Shaping a minibinder for a plant glutaredoxin domain

A cysteine, one of an adjacent pair, marks one end of the site on this target, a glutaredoxin domain-containing protein from flowering plants. The rest of the site is mostly helical.

The target sequence is: MHYQTESWSTYLPAARPVGDPVERIERMAAESAVVIFSVSTCCMCHAVKSLFCGMGVNPTVHELDHDPRGKELEKALARLSGAPPSAAVPVVFIGGKLVGAMDRVMASHINGTLVPLLKEAGALWL

The starting binder, 93 residues long, is: MDREVDRFFRIIEEFLRKIERPPTKTEKRRRLRQLLEFVETFEETFEDILEDLDLDPGGKTEETREARRAIRRFLRQFRRLKRRIREEEAALA

The two are predicted to dock like this:
Amino acid sequence: MHYQTESWSTYLPAARPVGDPVERIERMAAESAVVIFSVSTCCMCHAVKSLFCGMGVNPTVHELDHDPRGKELEKALARLSGAPPSAAVPVVFIGGKLVGAMDRVMASHINGTLVPLLKEAGALWL
Amino acid sequence: MDREVDRFFRIIEEFLRKIERPPTKTEKRRRLRQLLEFVETFEETFEDILEDLDLDPGGKTEETREARRAIRRFLRQFRRLKRRIREEEAALA
């Protein structure tokens, strides 16, 4: 059972501070139907991108090693996906929703749920 | 790279164990085919990386030689894994 992180204080959710890495990740994840957080030298990140390209999807890729705040984002992504910090990428969002790291992407593909997620997000039209 | 690829193979082994549990031969066959497609995509990515390294005019450094050796080792492992998956699928016939 998993709970969203919420403010405990009020009937209104607290606004996150400007520069909050989770808020930034959420904005970046909303930019397109498929977003991959990546490091440019990561072989597994390239393979995951190729998986989507082979399906006819053109994902938006954010390379954390080229971002001035990439270390913050990497740590936040590891917490969101449940991965160890040394294996924080790749992390995939579809339709603005976290799918997860390599194991969750593979699971979604094998159990037949990945294509429906892509269709719901508008990344595939058939 | 070595830890990422080792994680990949552990994930595949785990999914092979989970596929042993589907209730029907039809569902097991479908999951084996989807697993094979996933592995083939990763294999193709590594083949492309190896080809790029072989075409690089400055590709004679020790670092480049080590990368080629590692990728060739992984491609052999991918081929063995693909053979296992196909044998599992054939056993369902």

All structures here are computer models, and every effect on binding is predicted from them rather than measured.

The binder meets the target with two helices. The first, which carries Phe8, Ile11 and Phe15, lies against target Met44, Met102 and Met106. The second, which carries Phe38, Phe42 and Phe46, runs from target Ile110 to Cys43. Every change is made in the binder, and each mutant is compared with the current lead, initially the starting design.

Q: Which binds more strongly, the current lead or a mutant with E37G and T41D?

A: The lead is predicted to. In its second helix, Glu37 grazes target His109, and Thr41 rests on target Ser50 and Leu51. The mutant cannot be placed reliably, but glycine may loosen the helix, and aspartate may fit poorly beside a leucine.

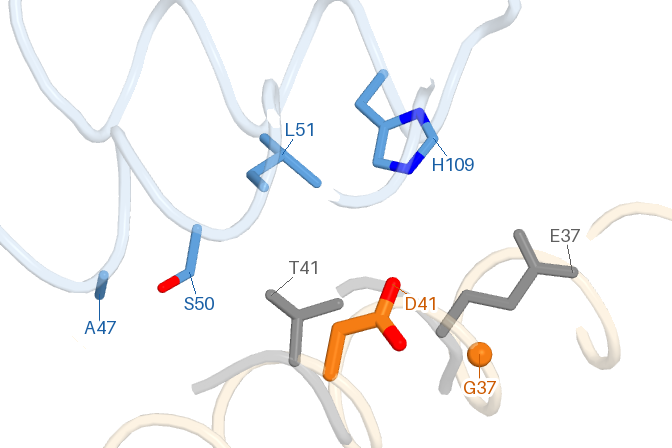
T41D and E37G near target Ser50, Leu51 and His109, with old side chains gray, new ones orange and target residues blue. These views use one predicted model apiece and draw its polar contacts as dashes; the description keeps to bonds found in a majority of the models.

Q: Is R3Q with L35Y an upgrade?

A: No, a predicted downgrade. Arg3, in the first helix, hydrogen-bonds to target Ser86, and Leu35, in the second, leans on target Ile110. The mutant's position is uncertain, so a lost bond or a crowding tyrosine remains a guess.

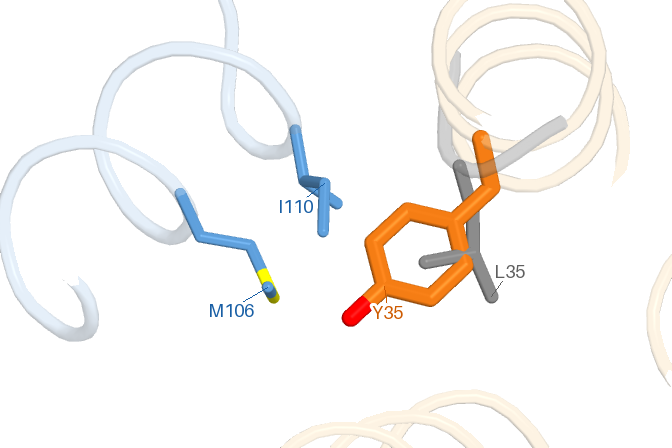
L35Y, laid onto the earlier pose, near target Met106 and Ile110.

Q: Do F38E and F42Y strengthen the binder's hold?

A: No, modelled binding weakens. Phe38 covers target Leu51, Met106 and His109, while Phe42 covers target Met44, Ala47 and Met102. No trustworthy pose emerges, though a charge and a hydroxyl would plausibly be costly to bury on this oily surface.

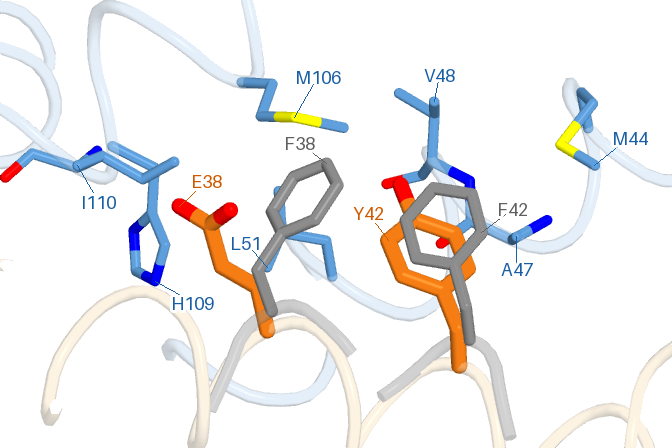
F42Y and F38E, laid onto the earlier pose, near target Met44, Ala47, Leu51 and Met106.

Q: What is the expected effect of R30S with F46M?

A: Binding is expected to diminish. Arg30 only skims target Ile110, Asn111 and Gly112, whereas Phe46 sits against target Cys43 and Met44. The new contacts are unresolved, but flexible methionine may be a poor substitute for the flat ring.

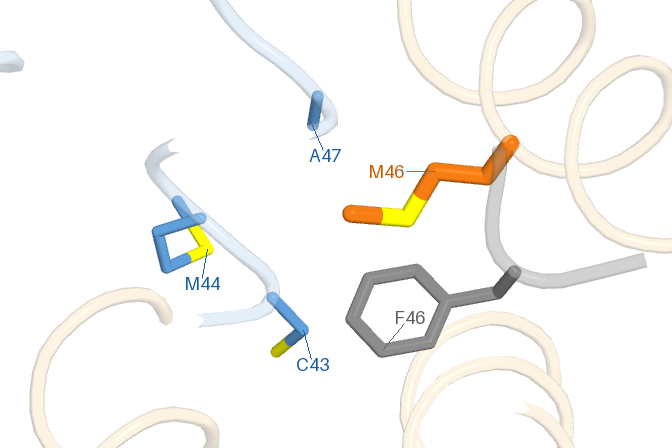
F46M near target Cys43, Met44 and Ala47.

Q: Can I order F15V with E37P without losing binding?

A: Probably, as predicted binding holds about steady, though the lead stays. Phe15 touches target Met106, Ala107 and Ile110, and Glu37 is marginal. Losing a ring and putting proline in a helix both sound harmful, and without a dependable pose the tolerance is unexplained.

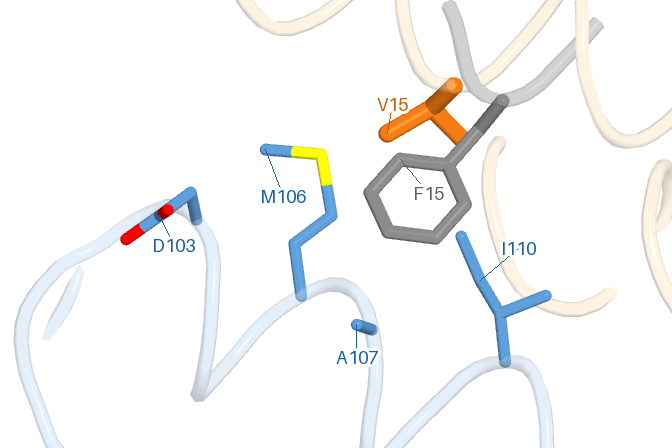
F15V near target Met106, Ala107 and Ile110.

Q: How does L35E with F46E rank against the current lead?

A: The lead is predicted to bind more strongly. Both changes put a charge where a hydrophobic side chain meets the target, at Ile110 and at Cys43 and Met44 respectively. That is a likely cause, although the mutant's placement is unclear.

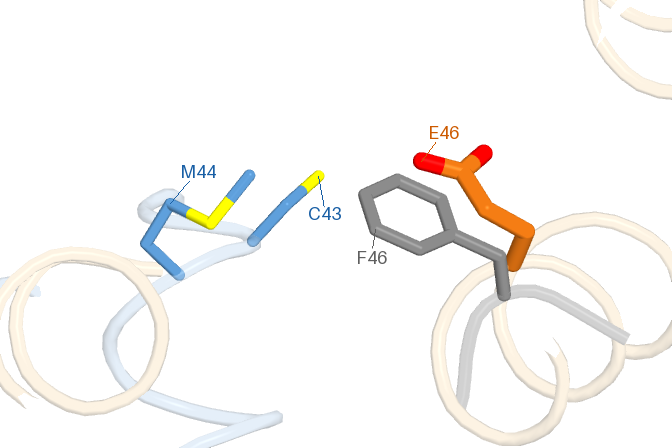
F46E, laid onto the earlier pose, near target Cys43 and Met44.

Q: Is the trio R31K, T45V and I49M an upgrade?

A: Yes, a predicted upgrade, and all three carry forward. Where Arg31 hardly reached target Ile110, Lys31 lies against it and hydrogen-bonds to target Asn111. Val45 gives up threonine's bond to target Ser50 but stays on His46 and Ala47, and Met49 meets target Cys43 more fully than isoleucine did. Closer packing at both ends of the site may explain the gain, but no change is tested alone.

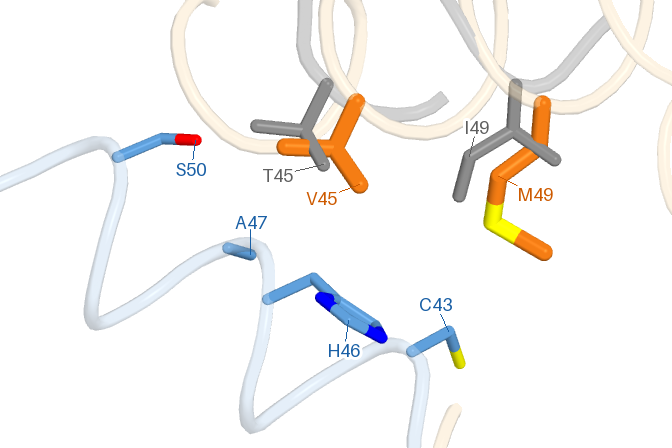
T45V and I49M near target Cys43, His46, Ala47 and Ser50.

Q: Do R7V and K31L tighten the hold?

A: No, computed binding gets far weaker. In the lead, Arg7 touches target Ala87 and Lys31 bonds to target Asn111. The mutant has no reliable pose, but leucine cannot make that bond, and valine may be too short to reach.

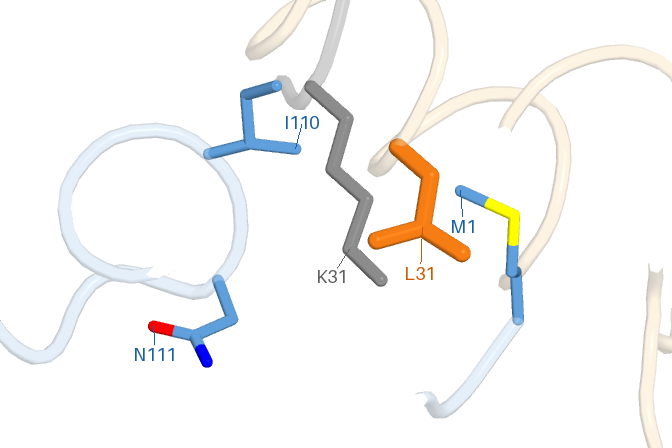
K31L near target Ile110 and Asn111.

Q: What should we expect from Q34R with F38L?

A: Enhanced binding is expected, and this becomes the current lead. Gln34 simply rested on target Ile110. Arg34 spreads over target His109, Ile110 and Gly112, with hydrogen bonds to the first two that involve backbone atoms. Leu38 keeps the ring's partners and adds target Ile110, while Arg7 gains a salt bridge to target Asp103. Either change could be responsible.

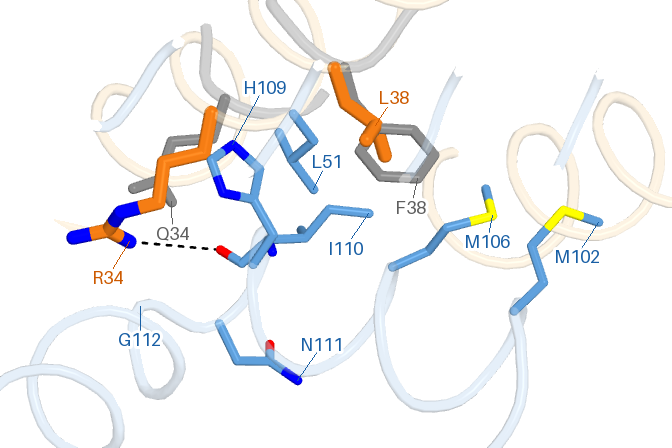
F38L and Q34R near target Leu51, Met106, His109, Ile110 and Gly112.

Q: Is it safe to order R7F with F8D?

A: No, predicted binding drops. Phe7 trades arginine's contacts, including the salt bridge to target Asp103, for target Met44. Asp8 makes no lasting contact where Phe8 covered target Met44 and Met106. The binder shifts, and its Arg34 loses part of its grip. Removing a ring from the methionine patch is a plausible cause.

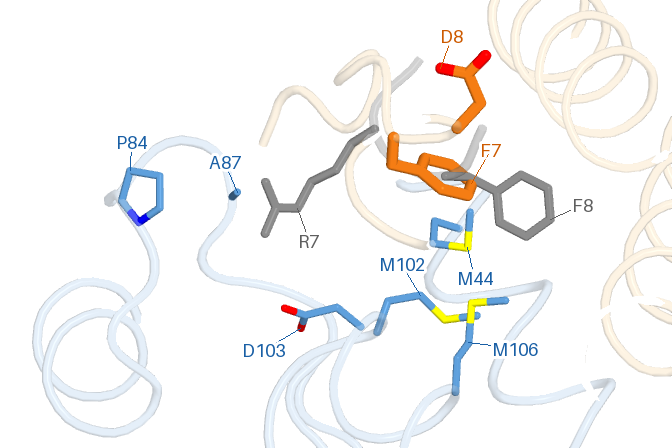
R7F and F8D near target Met44, Met102, Asp103 and Met106.

Q: Which is stronger, the current lead or a mutant with R7Y and E37H?

A: The mutant appears stronger in the model and takes over. Tyr7 forgoes the salt bridge but lies against target Pro84, Ala87 and Met102, nonpolar partners suited to a ring. His37 hydrogen-bonds to target His109, which glutamate only brushed. Both may contribute.

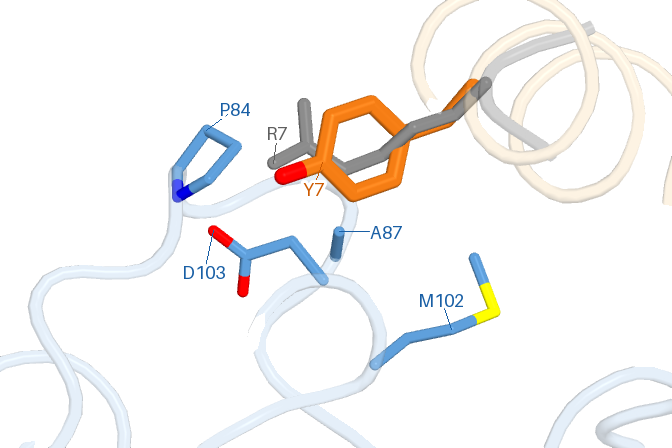
R7Y near target Pro84, Ala87, Met102 and Asp103.

Q: Is F15A with R34A an upgrade?

A: No, more of a predicted sidegrade, so the lead stays. Ala15 nearly loses touch with target Ile110. Ala34 keeps contact with target His109 but none of arginine's hydrogen bonds, and Lys31 loses its bond too. Binder Glu4 and Phe42 gain contacts with target methionines, perhaps compensating. Neither large side chain seems essential.

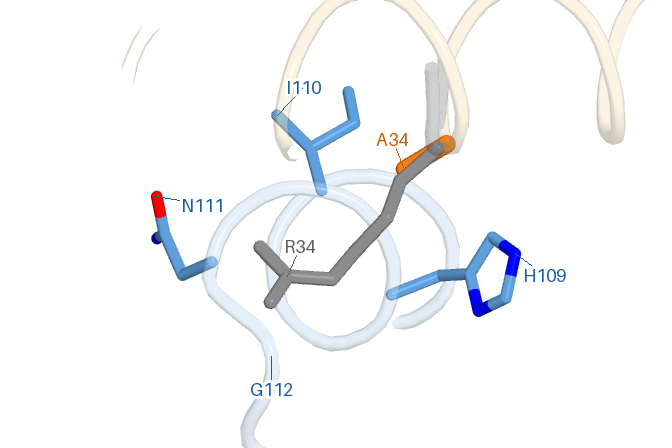
R34A near target His109, Ile110, Asn111 and Gly112.

Q: Do Y7W and R34Q strengthen binding?

A: No, it is predicted to weaken. Trp7 keeps target Ala87 and Met102 but swaps Pro84 for Asp103. Gln34 still bonds to target His109, yet loses Gly112 and the bond to the Ile110 backbone. Since alanine at 34 was tolerated, the bulkier ring may be the problem, though this pair cannot settle it.

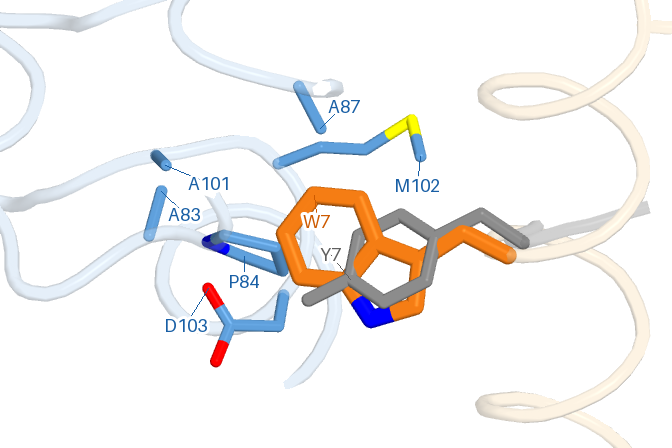
Y7W near target Pro84, Ala87, Met102 and Asp103.

Q: In short, what do I11L and I12V do?

A: They are expected to enhance binding, and both join the lead. In the first helix, Leu11 adds target Met102 to isoleucine's partners, Asp103 and Met106, while the smaller Val12 draws back from Met106. Leucine may fit better between the methionines, and it favors helices. A few contacts disappear elsewhere, so the explanation is incomplete.

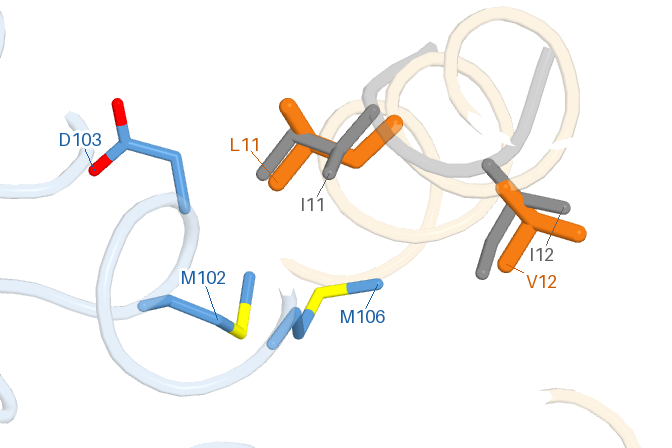
I11L and I12V near target Met102, Asp103 and Met106.

Q: Can I order F42M with D56S without worry?

A: Yes, modelled binding holds steady, and the lead is unchanged. Met42 keeps target Met44 and Ala47 and exchanges Val48 for Cys43, apparently serving as another hydrophobic filler. Position 56, in a loop, has no stable target contact with either side chain.

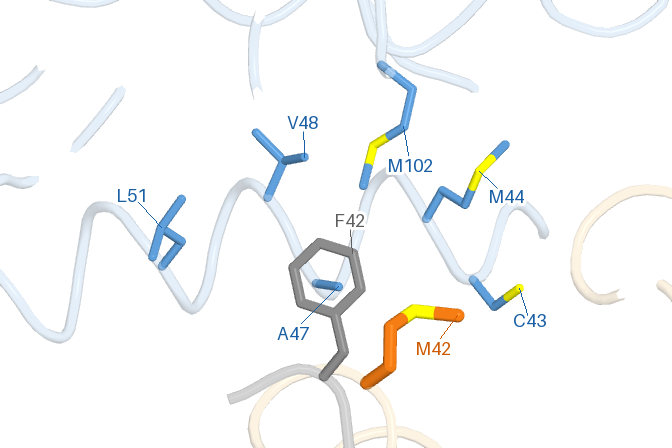
F42M near target Cys43, Met44, Ala47 and Val48.

Q: How does E4V with F46S compare with the current lead?

A: The lead is predicted to bind far more strongly. Val4 settles on target Met44, which glutamate only grazed, but Ser46 abandons target Cys43 and Met44. All three replacements of Phe46 occur in losing mutants, suggesting that the ring matters, although each comes with another change.

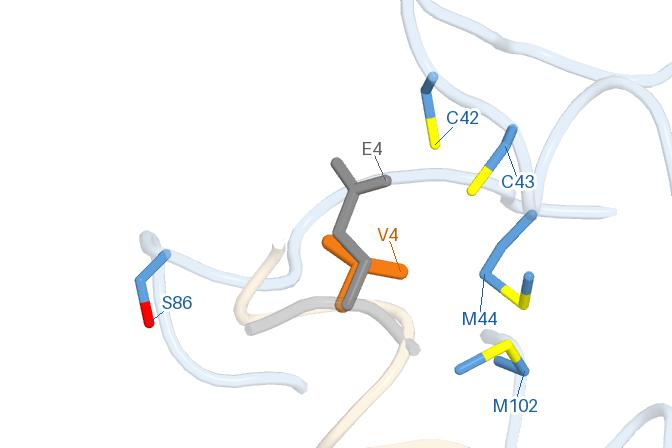
E4V near target Cys42, Cys43, Met44 and Met102.

Q: Are Y7N, K31M and H37Q together an upgrade?

A: No, a computed downgrade. Asn7 loses tyrosine's contact with target Met102. Met31 still touches target Ile110 but cannot keep the bond to Asn111. Gln37 preserves the bond to target His109, so the other two changes are likelier causes.

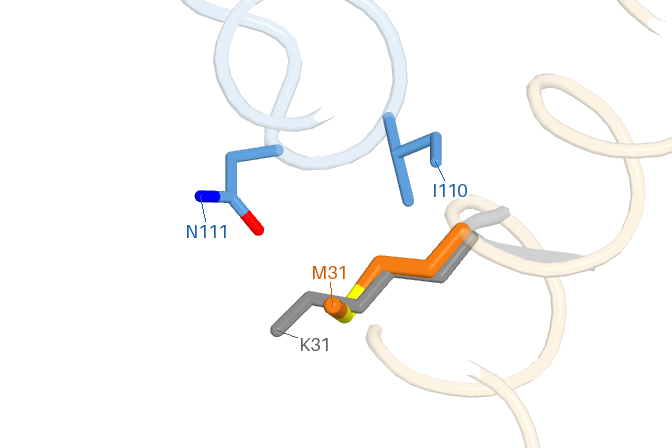
K31M near target Ile110 and Asn111.

Q: Do R3E and F42M strengthen the hold?

A: No, predicted binding stays roughly where it was, and neither is kept. Position 3 only skims target Ser86 with either charge. Met42 again trades target Val48 for Cys43 while retaining Met44 and Ala47, further evidence that this spot need not be aromatic.

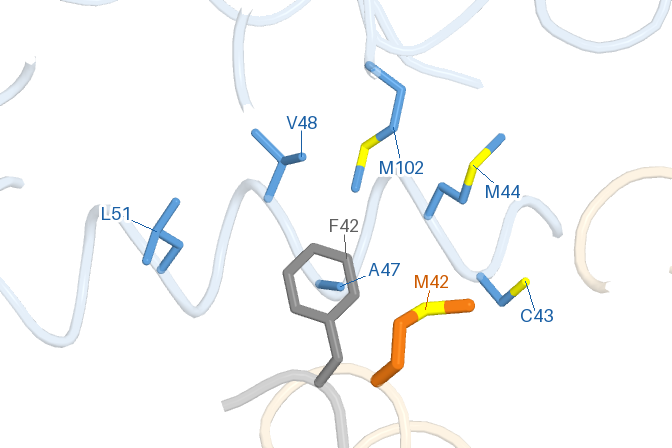
F42M near target Cys43, Met44, Ala47 and Val48.

The best design overall carries R7Y, I11L, I12V, R31K, Q34R, E37H, F38L, T45V and I49M. It is predicted to bind far better than the start, with a confidently modelled interface.

Its sequence is: MDREVDYFFRLVEEFLRKIERPPTKTEKRRKLRRLLHLVETFEEVFEDMLEDLDLDPGGKTEETREARRAIRRFLRQFRRLKRRIREEEAALA

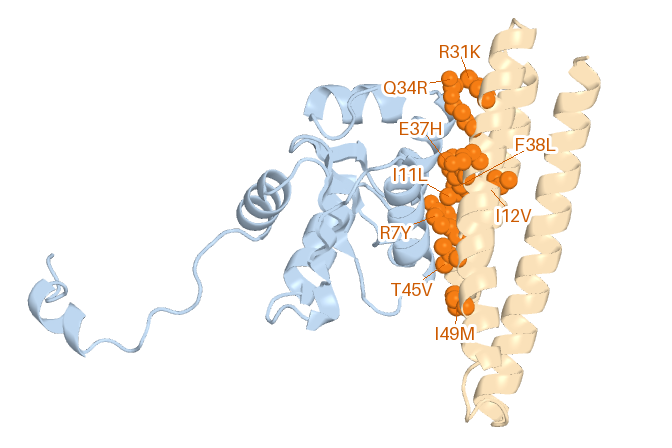
The final complex, with the target pale blue, the binder pale orange and side chains that differ from the start as orange spheres.

What does this target want? The predictions favor a hydrophobic core over its Cys43, Met44, Ala47, Met102 and Met106. The binder supplies phenylalanine at 8 and 46, leucine at 11 and 38, phenylalanine or methionine at 42, and valine at 45, with tyrosine at 7 alongside and leucine at 35 on target Ile110.

At the rim, they favor hydrogen-bonding side chains: Lys31 for target Asn111, and His37 and Arg34 for target His109, although 34, like 15, tolerates alanine. They argue against acidic residues at binder positions 8, 35, 38, 41 and 46, against replacing Phe46, and against short side chains at 7 or purely hydrophobic ones at 31. Because the changes come in groups, each of these preferences remains an inference.